# Editing an antibody against a helix-turn-helix protein

The target is a sigma factor-like helix-turn-helix DNA-binding protein from Pseudomonadota, possibly a single domain of it. The site combines its N-terminal loop with helical surfaces bearing both charged and hydrophobic side chains.

Target sequence: VAVNEDGEAQRDLKKLLHELPEAQRQAILLTKVEGLSIAEASQRTGASESAVKVRVHRGLKRLAALVKV

Starting antibody Fv: VH: QVHLVQSGSELKKPGASVKVSCKASGYNGGILLIKWVRQAPGQGLEWMGWIITLIGKSAYAQGFTGRFVFSLDTSVDTAFLEISSLKTEDTGIYYCATPPYRYTGGTITPIYGKDVWGRGTLVTVSS VL: QSVLTQPPSASGTPGQSVNISCSGSSSNIGRSDVYWYQQLPGTAPKLLIYRNNQRASGVPDRFSGSKSDTSASLAISGLRSEDEADYYCATYDSSLGGMLFGGGTKLTVL

Modelled complex:
Amino acid sequence: VAVNEDGEAQRDLKKLLHELPEAQRQAILLTKVEGLSIAEASQRTGASESAVKVRVHRGLKRLAALVKV
Amino acid sequence: QVHLVQSGSELKKPGASVKVSCKASGYNGGILLIKWVRQAPGQGLEWMGWIITLIGKSAYAQGFTGRFVFSLDTSVDTAFLEISSLKTEDTGIYYCATPPYRYTGGTITPIYGKDVWGRGTLVTVSS
Amino acid sequence: QSVLTQPPSASGTPGQSVNISCSGSSSNIGRSDVYWYQQLPGTAPKLLIYRNNQRASGVPDRFSGSKSDTSASLAISGLRSEDEADYYCATYDSSLGGMLFGGGTKLTVL
């Protein structure tokens, strides 16, 4: 695929997201990109609402740590 | 539908600092990247760089790696551009822009054709 | 030096067609998608064409884009007075490692 105006940023974001455990990645993408509520993401994944919250929190924390190295 | 609402015009003296805001309003899902563009009076567009909203990682184009800082306040869905040690040549209109993204098939994809721009913030640096 | 070269001005009469060129190199247009932006007087830029030849949402089909080798072109058919604006091409440049705008073309409709 040709490199587009946002290609570098897009590739970086995809690479960082793939460093996360699948459950954390899925929770972040459902809530932050698709815009689902915690309850809706809980329904979609079959995880409890508290599990979804923890996955999002841990996922974002892990992404932040990856950026700082 | 997403809108990017930018802060109002700024009049500053050389040596001061300015912080321009870019607030996402409306549906905020899919705003993963904020781009910043400068336009000096009577001149063309200049790419300044971008910030990834999930994590605050920034990249700056050549010429914008010093006095220019992108930042975020995710509690109010707002991106910022701060310019320190202002010079008269910093006078111009500063735009923020984003393509929305969607999550499908286990990955993210920008929604090309739906690029969103703020109205711009005029920063005037005059002694 | 990495530069996207556009004519500084272009003109046409209502109903005519106009082409706005964007000349680049193998480090930019030759390997990366081209975008076109319209900037009406006093307003923010608006995406017109993405991925060389795709119209952005709400853009009429009288606007079209094309790319060949290291050059790109924006064509406007059925020219209208409301098309009077500045037009910018943009693409990624691998030698700069970043995005690049053309210098812009001021289109006058006479």

All structures here are computer models, and each outcome is a prediction from assessing them, not a measurement. H: and L: mark the antibody's heavy and light chains, each numbered sequentially; unprefixed residues belong to the target.

## Mutant 1

Q: H:Ile108 packs against Leu13, Lys14 and Val33, and L:Ser32 hydrogen-bonds to the Val3 backbone. What do H:I108D and L:S32L do?

A: The calculation disfavors them, and no reliable pose emerges. Aspartate may be costly in a largely hydrophobic spot, and leucine lacks serine's hydroxyl.

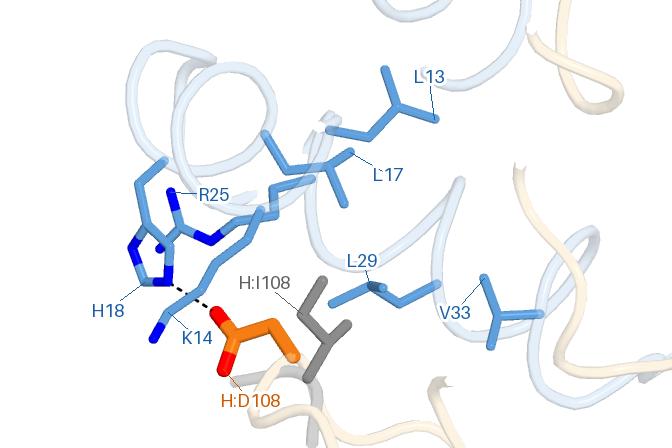
H:I108D near Leu13, Lys14 and Val33, with the old side chain gray, the new one orange and target residues blue. Each close-up shows one of several predicted models, with close polar atoms joined by dashes; a bond that most other predictions lack is treated as absent in the text.

## Mutant 2

Q: H:Leu33 rests on Ala9, and H:Asp115 lies near the like-charged Glu5. How do H:L33V and H:D115E fare?

A: Predicted binding is tighter, making this the running best. H:Val33 only grazes Ala9, and H:Glu115 has no stable contact. L:Tyr92 gains Glu5 while H:Pro110 loses Gln10. Reduced repulsion is an uncertain explanation, since H:Glu115 approaches Glu5 in later models.

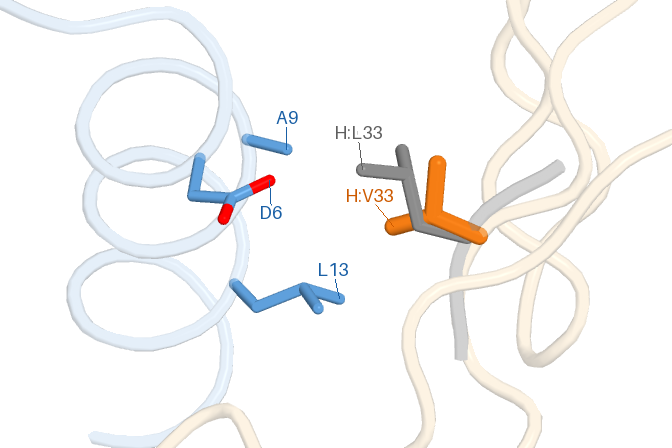
H:L33V beside Asp6, Ala9 and Leu13.

## Mutant 3

Q: H:Asn28 has no lasting target contact, while H:Tyr101 packs against Gln10. What follows from H:N28F and H:Y101D?

A: The mutant is strongly disfavored by the calculation, and its placement is uncertain. Replacing an aromatic ring with a negative charge near Asp6 is a plausible cause.

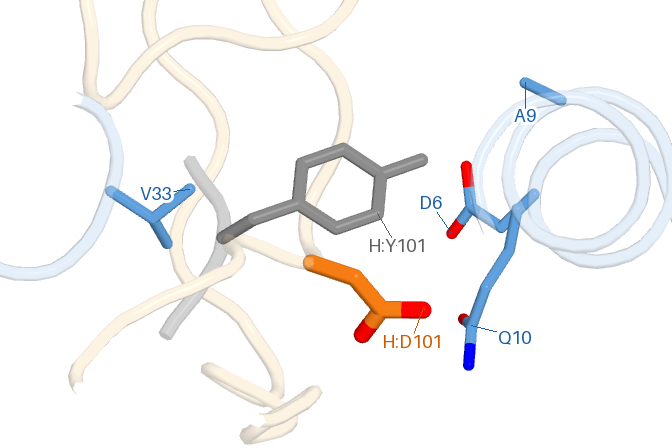
H:Y101D laid onto the earlier pose, near Asp6, Ala9 and Gln10.

## Mutant 4

Q: H:Ile108 now touches Gln10, Leu13, Lys14 and Val33, and L:Arg31 brushes Val1 and Ala2. What about H:I108E with L:R31G?

A: Predicted binding is much weaker, with no trustworthy pose. Both acids tried at H:108 accompany losses, suggesting that nearby Lys14 cannot compensate for burying a charge, though neither edit is tested alone.

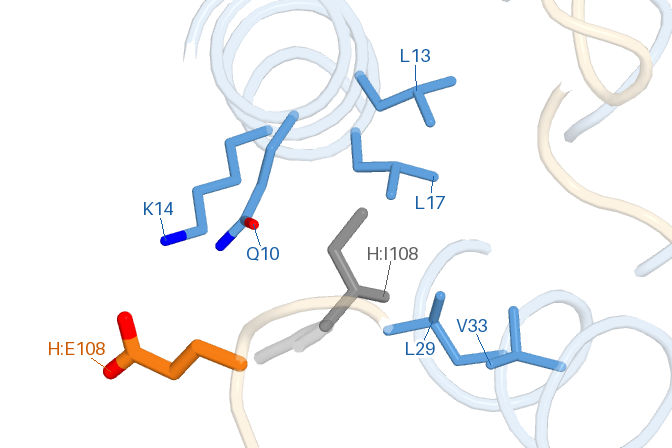
H:I108E laid onto the earlier pose, among Leu13, Lys14 and Val33.

## Mutant 5

Q: H:Gly29 skims Lys32, Val33 and Gly35; H:Ile55 packs against Leu63 and Val67; L:Tyr92 covers Val3 through Glu5 and hydrogen-bonds to Glu8. How do H:G29Y, H:I55L and L:Y92H compare?

A: The calculation disfavors the trio and leaves the pose unresolved. Tyrosine may crowd CDR-H1, or the shorter histidine may miss the contacts of L:Tyr92.

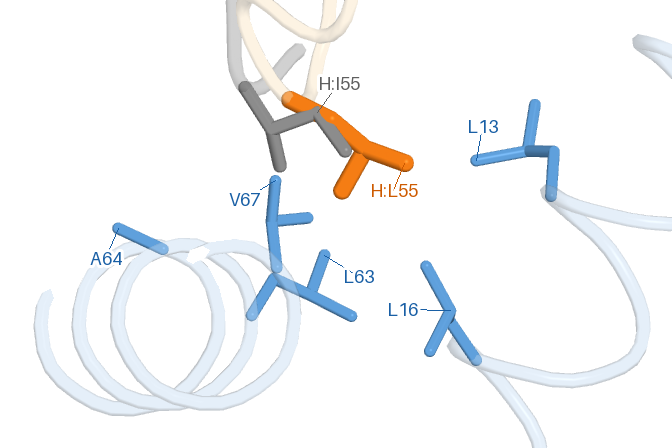
H:I55L beside Leu16, Leu63 and Val67.

## Mutant 6

Q: H:Gly30 forms backbone hydrogen bonds with Lys32 and Val33, and H:Ile52 leans on Leu13. What results from H:G30L and H:I52V?

A: The mutant is predicted to bind far more weakly and cannot be placed reliably. Such close backbone pairing may require glycine's small size and flexibility.

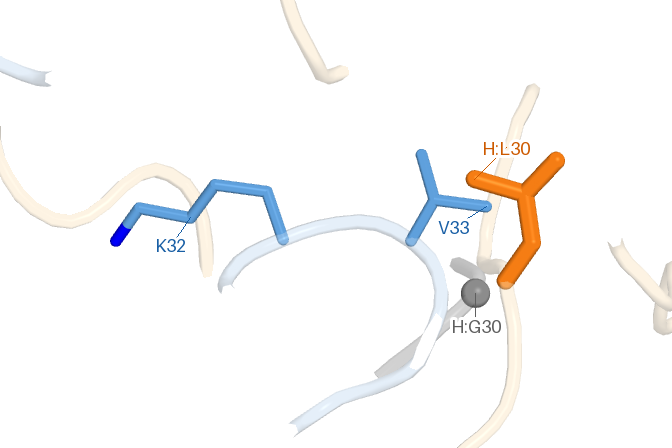
H:G30L next to Lys32 and Val33.

## Mutant 7

Q: Near that same backbone pairing of H:Gly30, H:Leu32 packs against Leu13 and Val33. What do H:G30D and H:L32F bring?

A: They are heavily disfavored by the calculation, with no dependable pose. Again glycine's loss may matter, but phenylalanine could also overfill the space between Leu13 and Val33.

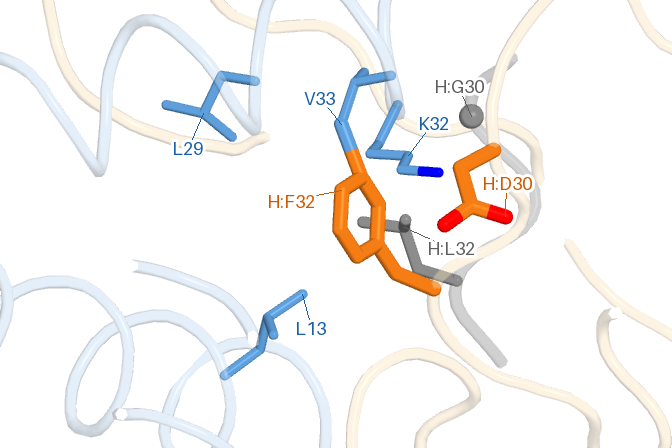
H:L32F and H:G30D near Leu13, Lys32 and Val33.

## Mutant 8

Q: H:Leu32 contacts Leu13 and Val33, while L:Arg31 just reaches Val1 and Ala2. How do H:L32I and L:R31E fare?

A: Predicted binding weakens. Both new residues touch the target only lightly, H:Ile108 loses its packing on Lys14, and L:Tyr92 loses Glu5. Isoleucine branches closer to the backbone than leucine, so shape may matter at H:32.

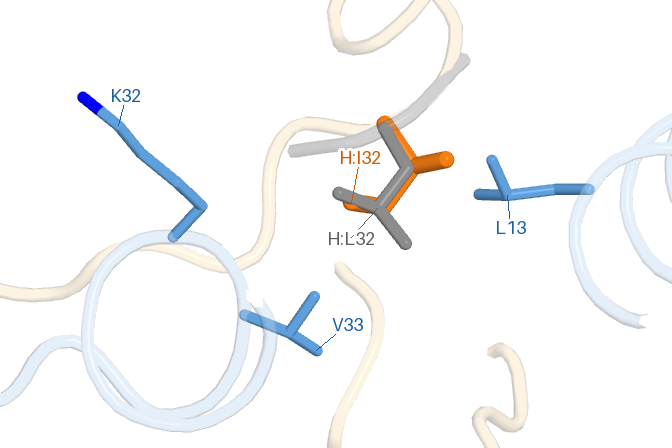
H:L32I beside Leu13, Lys32 and Val33.

## Mutant 9

Q: H:Ile52 sits against Leu13, and H:Thr107 grazes Lys14. What is the effect of H:I52L and H:T107D?

A: The calculation favors this mutant, which becomes the running best. H:Leu52 keeps Leu13, and H:Asp107 forms a salt bridge with Lys14. Packing also appears between H:Val33 and Ala9, H:Lys57 and Asp12, and H:Pro110 and Gln10. Charge pairing and improved fit may both contribute.

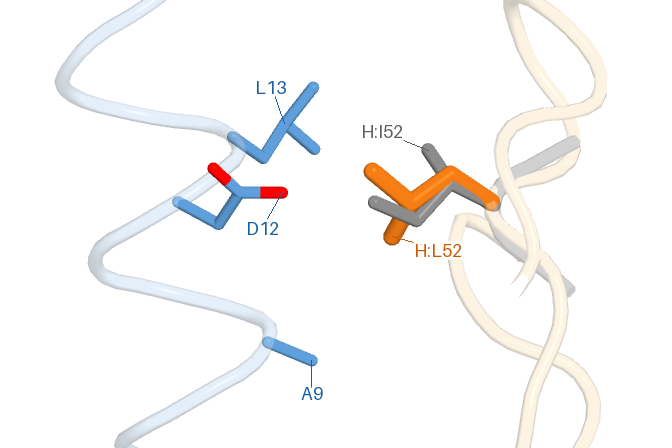
H:I52L near Ala9, Asp12 and Leu13.

## Mutant 10

Q: H:Tyr103 covers Leu29, Leu30 and Val33, and L:Met99 packs against Glu5. What happens with H:Y103E and L:M99R?

A: Predicted binding is about the same, so the running best stands. H:Glu103 keeps only Leu29 and nears the like-charged Glu34, and the H:Asp107 salt bridge disappears. L:Arg99 forms one with Asp6 and H:Ile108 gains Leu17, perhaps offsetting those costs.

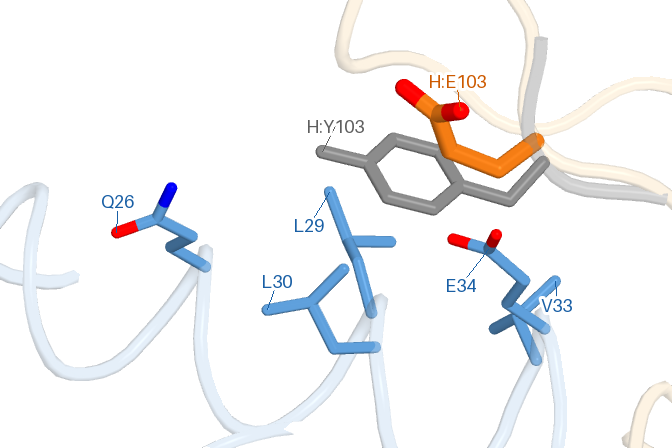
H:Y103E near Leu29, Leu30, Val33 and Glu34.

## Mutant 11

Q: H:Ile55 packs against Leu63 and Val67, and H:Pro99 brushes Asp6. Where do H:I55V and H:P99V lead?

A: This mutant is predicted to bind more tightly and becomes the running best. Both valines keep their predecessors' contacts, while H:Leu54 loses Leu60. The contacts do not explain the gain.

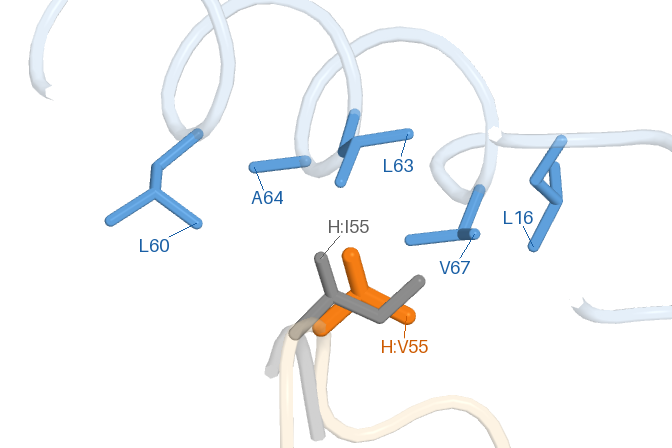
H:I55V beside Leu60, Leu63 and Val67.

## Mutant 12

Q: H:Val55 contacts Leu63 and Val67, and L:Tyr35 lies against Asn4 and Glu5. How do H:V55Y and L:Y35E compare?

A: They are disfavored by the calculation. H:Tyr55 adds Leu13, Leu16 and Ala64, but H:Leu52 loses Leu13, H:Trp50 loses Asp12, and L:Glu35 has no stable contact. The ring may displace its neighbors, and Glu5 may repel the new acid.

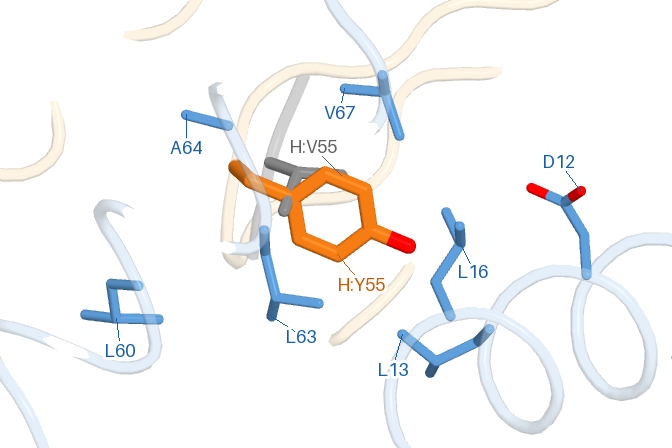
H:V55Y among Leu13, Leu16, Leu63, Ala64 and Val67.

## Mutant 13

Q: H:Leu32 touches Leu13 and Val33; H:Trp50 spans Glu8, Ala9 and Asp12; H:Val55 meets Leu63 and Val67. What do H:L32Y, H:W50Q and H:V55Y do?

A: Predicted binding is far weaker, and no credible pose results. Two added rings may crowd the surface around Leu13, while glutamine gives up tryptophan's broad face.

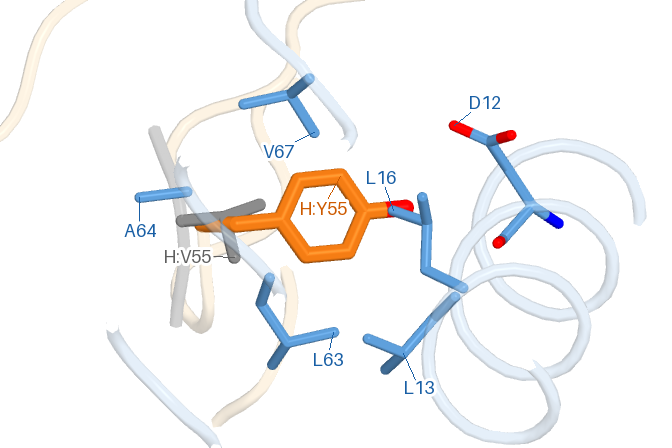
H:V55Y laid onto the earlier pose, near Leu13, Leu63 and Val67.

## Mutant 14

Q: H:Arg102 grazes Val33, H:Glu115 lies near Glu5, and L:Asp33 shares a backbone hydrogen bond with Val3. What about H:R102Y, H:E115D and L:D33Y?

A: The calculation sees little difference, and the edits are dropped. H:Tyr102 still grazes Val33, H:Asp115 has no lasting contact, and L:Tyr33 trades the hydrogen bond for packing on Ala2 and Asn4. Small gains and losses may cancel.

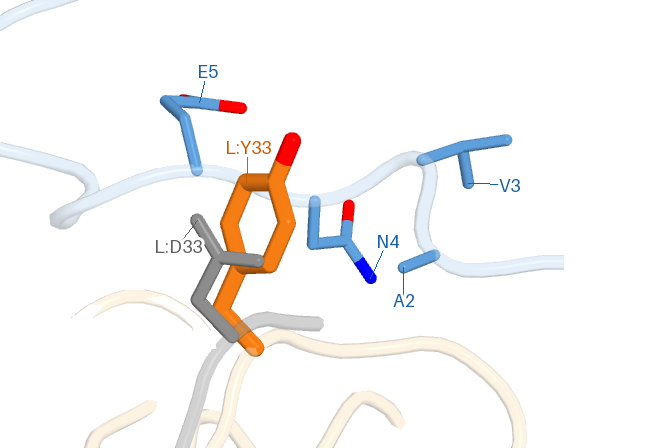
L:D33Y beside Ala2, Val3 and Asn4.

## Mutant 15

Q: H:Tyr112 packs against and hydrogen-bonds to Asn4, while L:Gln54 has no regular target partner. How do H:Y112S and L:Q54K fare?

A: Predicted binding hardly changes, and the running best stays. Neither new residue holds a contact, suggesting that this link to Asn4 is dispensable.

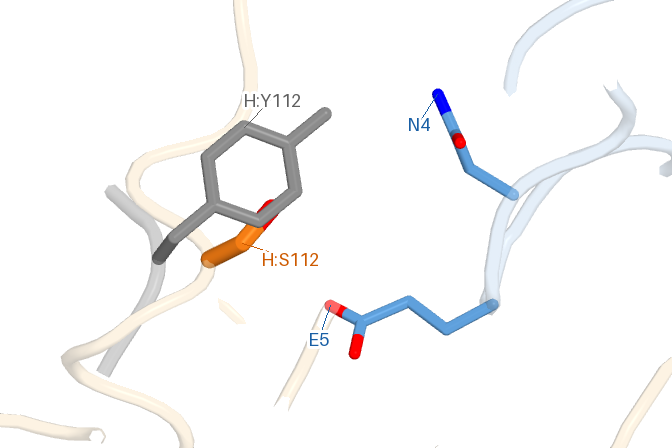
H:Y112S near Asn4 and Glu5.

## Mutant 16

Q: H:Asp107 forms a salt bridge with Lys14, and L:Ser32 now only brushes Val3. What follows from H:D107N and L:S32N?

A: The calculation rates them about level with the running best, which is kept. H:Asn107 merely grazes Lys14, but L:Asn32 hydrogen-bonds to the Val3 backbone and L:Tyr92 to Glu8. Either these compensate or the salt bridge contributes little.

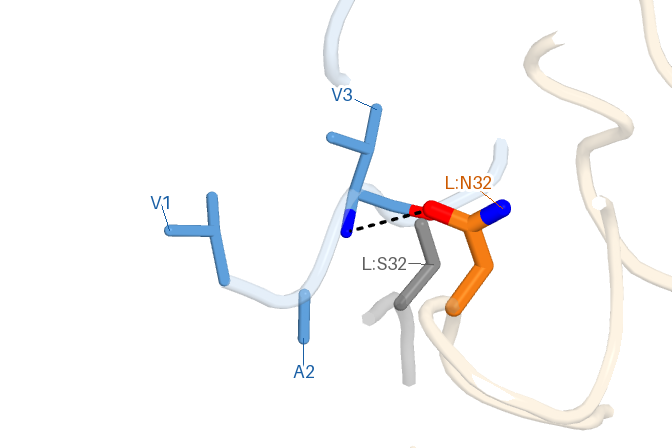
L:S32N beside Val1, Ala2 and Val3.

## Mutant 17

Q: H:Gly29 skims Lys32, Val33 and Gly35; H:Ile108 packs against Leu13, Lys14 and Val33; L:Tyr35 covers Asn4 and Glu5. What do H:G29A, H:I108P and L:Y35V bring?

A: The calculation favors them, giving a new running best. H:Pro108 packs against Leu17 and Leu29, H:Tyr101 gains Leu13, and H:Leu54 gains Ile28. H:Ala29 and L:Val35 make only light contact, and CDR-H1 loses hydrogen bonds to Val33 and Gly35. Proline, nonpolar unlike the acids tried here, may steady CDR-H3, though its share is not isolated.

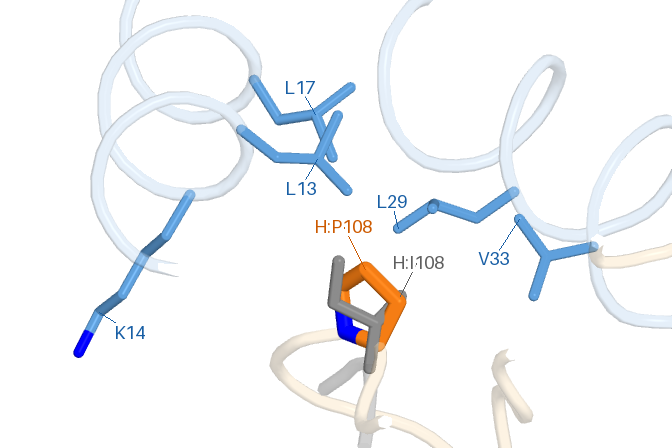
H:I108P among Leu13, Leu17, Leu29 and Val33.

## Mutant 18

Q: H:Gly106 brushes Leu29, H:Pro110 rests on Gln10, and L:Arg31 shares a backbone hydrogen bond with Val3. How do H:G106M, H:P110M and L:R31I compare?

A: The mutant is predicted to bind much more weakly. Its pose changes, and none of the new residues stays in contact. Removing both glycine and proline may reshape CDR-H3.

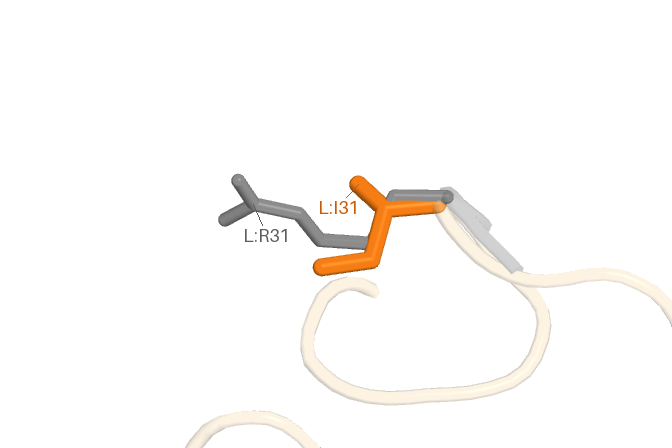
L:R31I with the old binder laid onto the new pose, where no target residue is close enough to draw.

## What the target wants

The overall best is mutant 17, carrying H:G29A, H:L33V, H:I52L, H:I55V, H:P99V, H:T107D, H:I108P, H:D115E and L:Y35V. It is predicted to bind far more tightly than the start, with a confidently modelled interface.

Final sequence: VH: QVHLVQSGSELKKPGASVKVSCKASGYNAGILVIKWVRQAPGQGLEWMGWILTLVGKSAYAQGFTGRFVFSLDTSVDTAFLEISSLKTEDTGIYYCATVPYRYTGGDPTPIYGKEVWGRGTLVTVSS VL: QSVLTQPPSASGTPGQSVNISCSGSSSNIGRSDVVWYQQLPGTAPKLLIYRNNQRASGVPDRFSGSKSDTSASLAISGLRSEDEADYYCATYDSSLGGMLFGGGTKLTVL

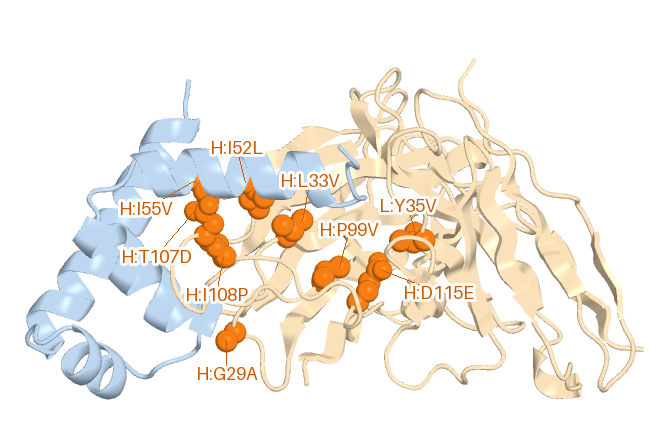
The final complex, with the target pale blue, the binder pale orange and side chains that differ from the start as orange spheres.

The predictions favor closely fitted nonpolar side chains on the target's helices: H:Leu32 on Leu13 and Val33, H:Leu54 on Ile28 and Leu60, H:Val55 on Leu63 and Val67, and H:Pro108 on Leu17 and Leu29. They also favor keeping H:Gly30 for backbone pairing with Lys32, and the aromatic faces of H:Trp50, H:Tyr101 and L:Tyr92.

Complementary charges border this core in the model: H:Lys35 with Asp6, H:Lys57 with Asp12, and H:Asp107 with Lys14. That last pairing appears replaceable, as do H:Tyr103 and H:Tyr112.

The predictions discourage acids at H:101 and H:108, rings at H:32 and H:55, and replacing H:Gly30 or the H:Gly106 and H:Pro110 pair. Because every mutant combines edits, these position-by-position preferences remain inferences.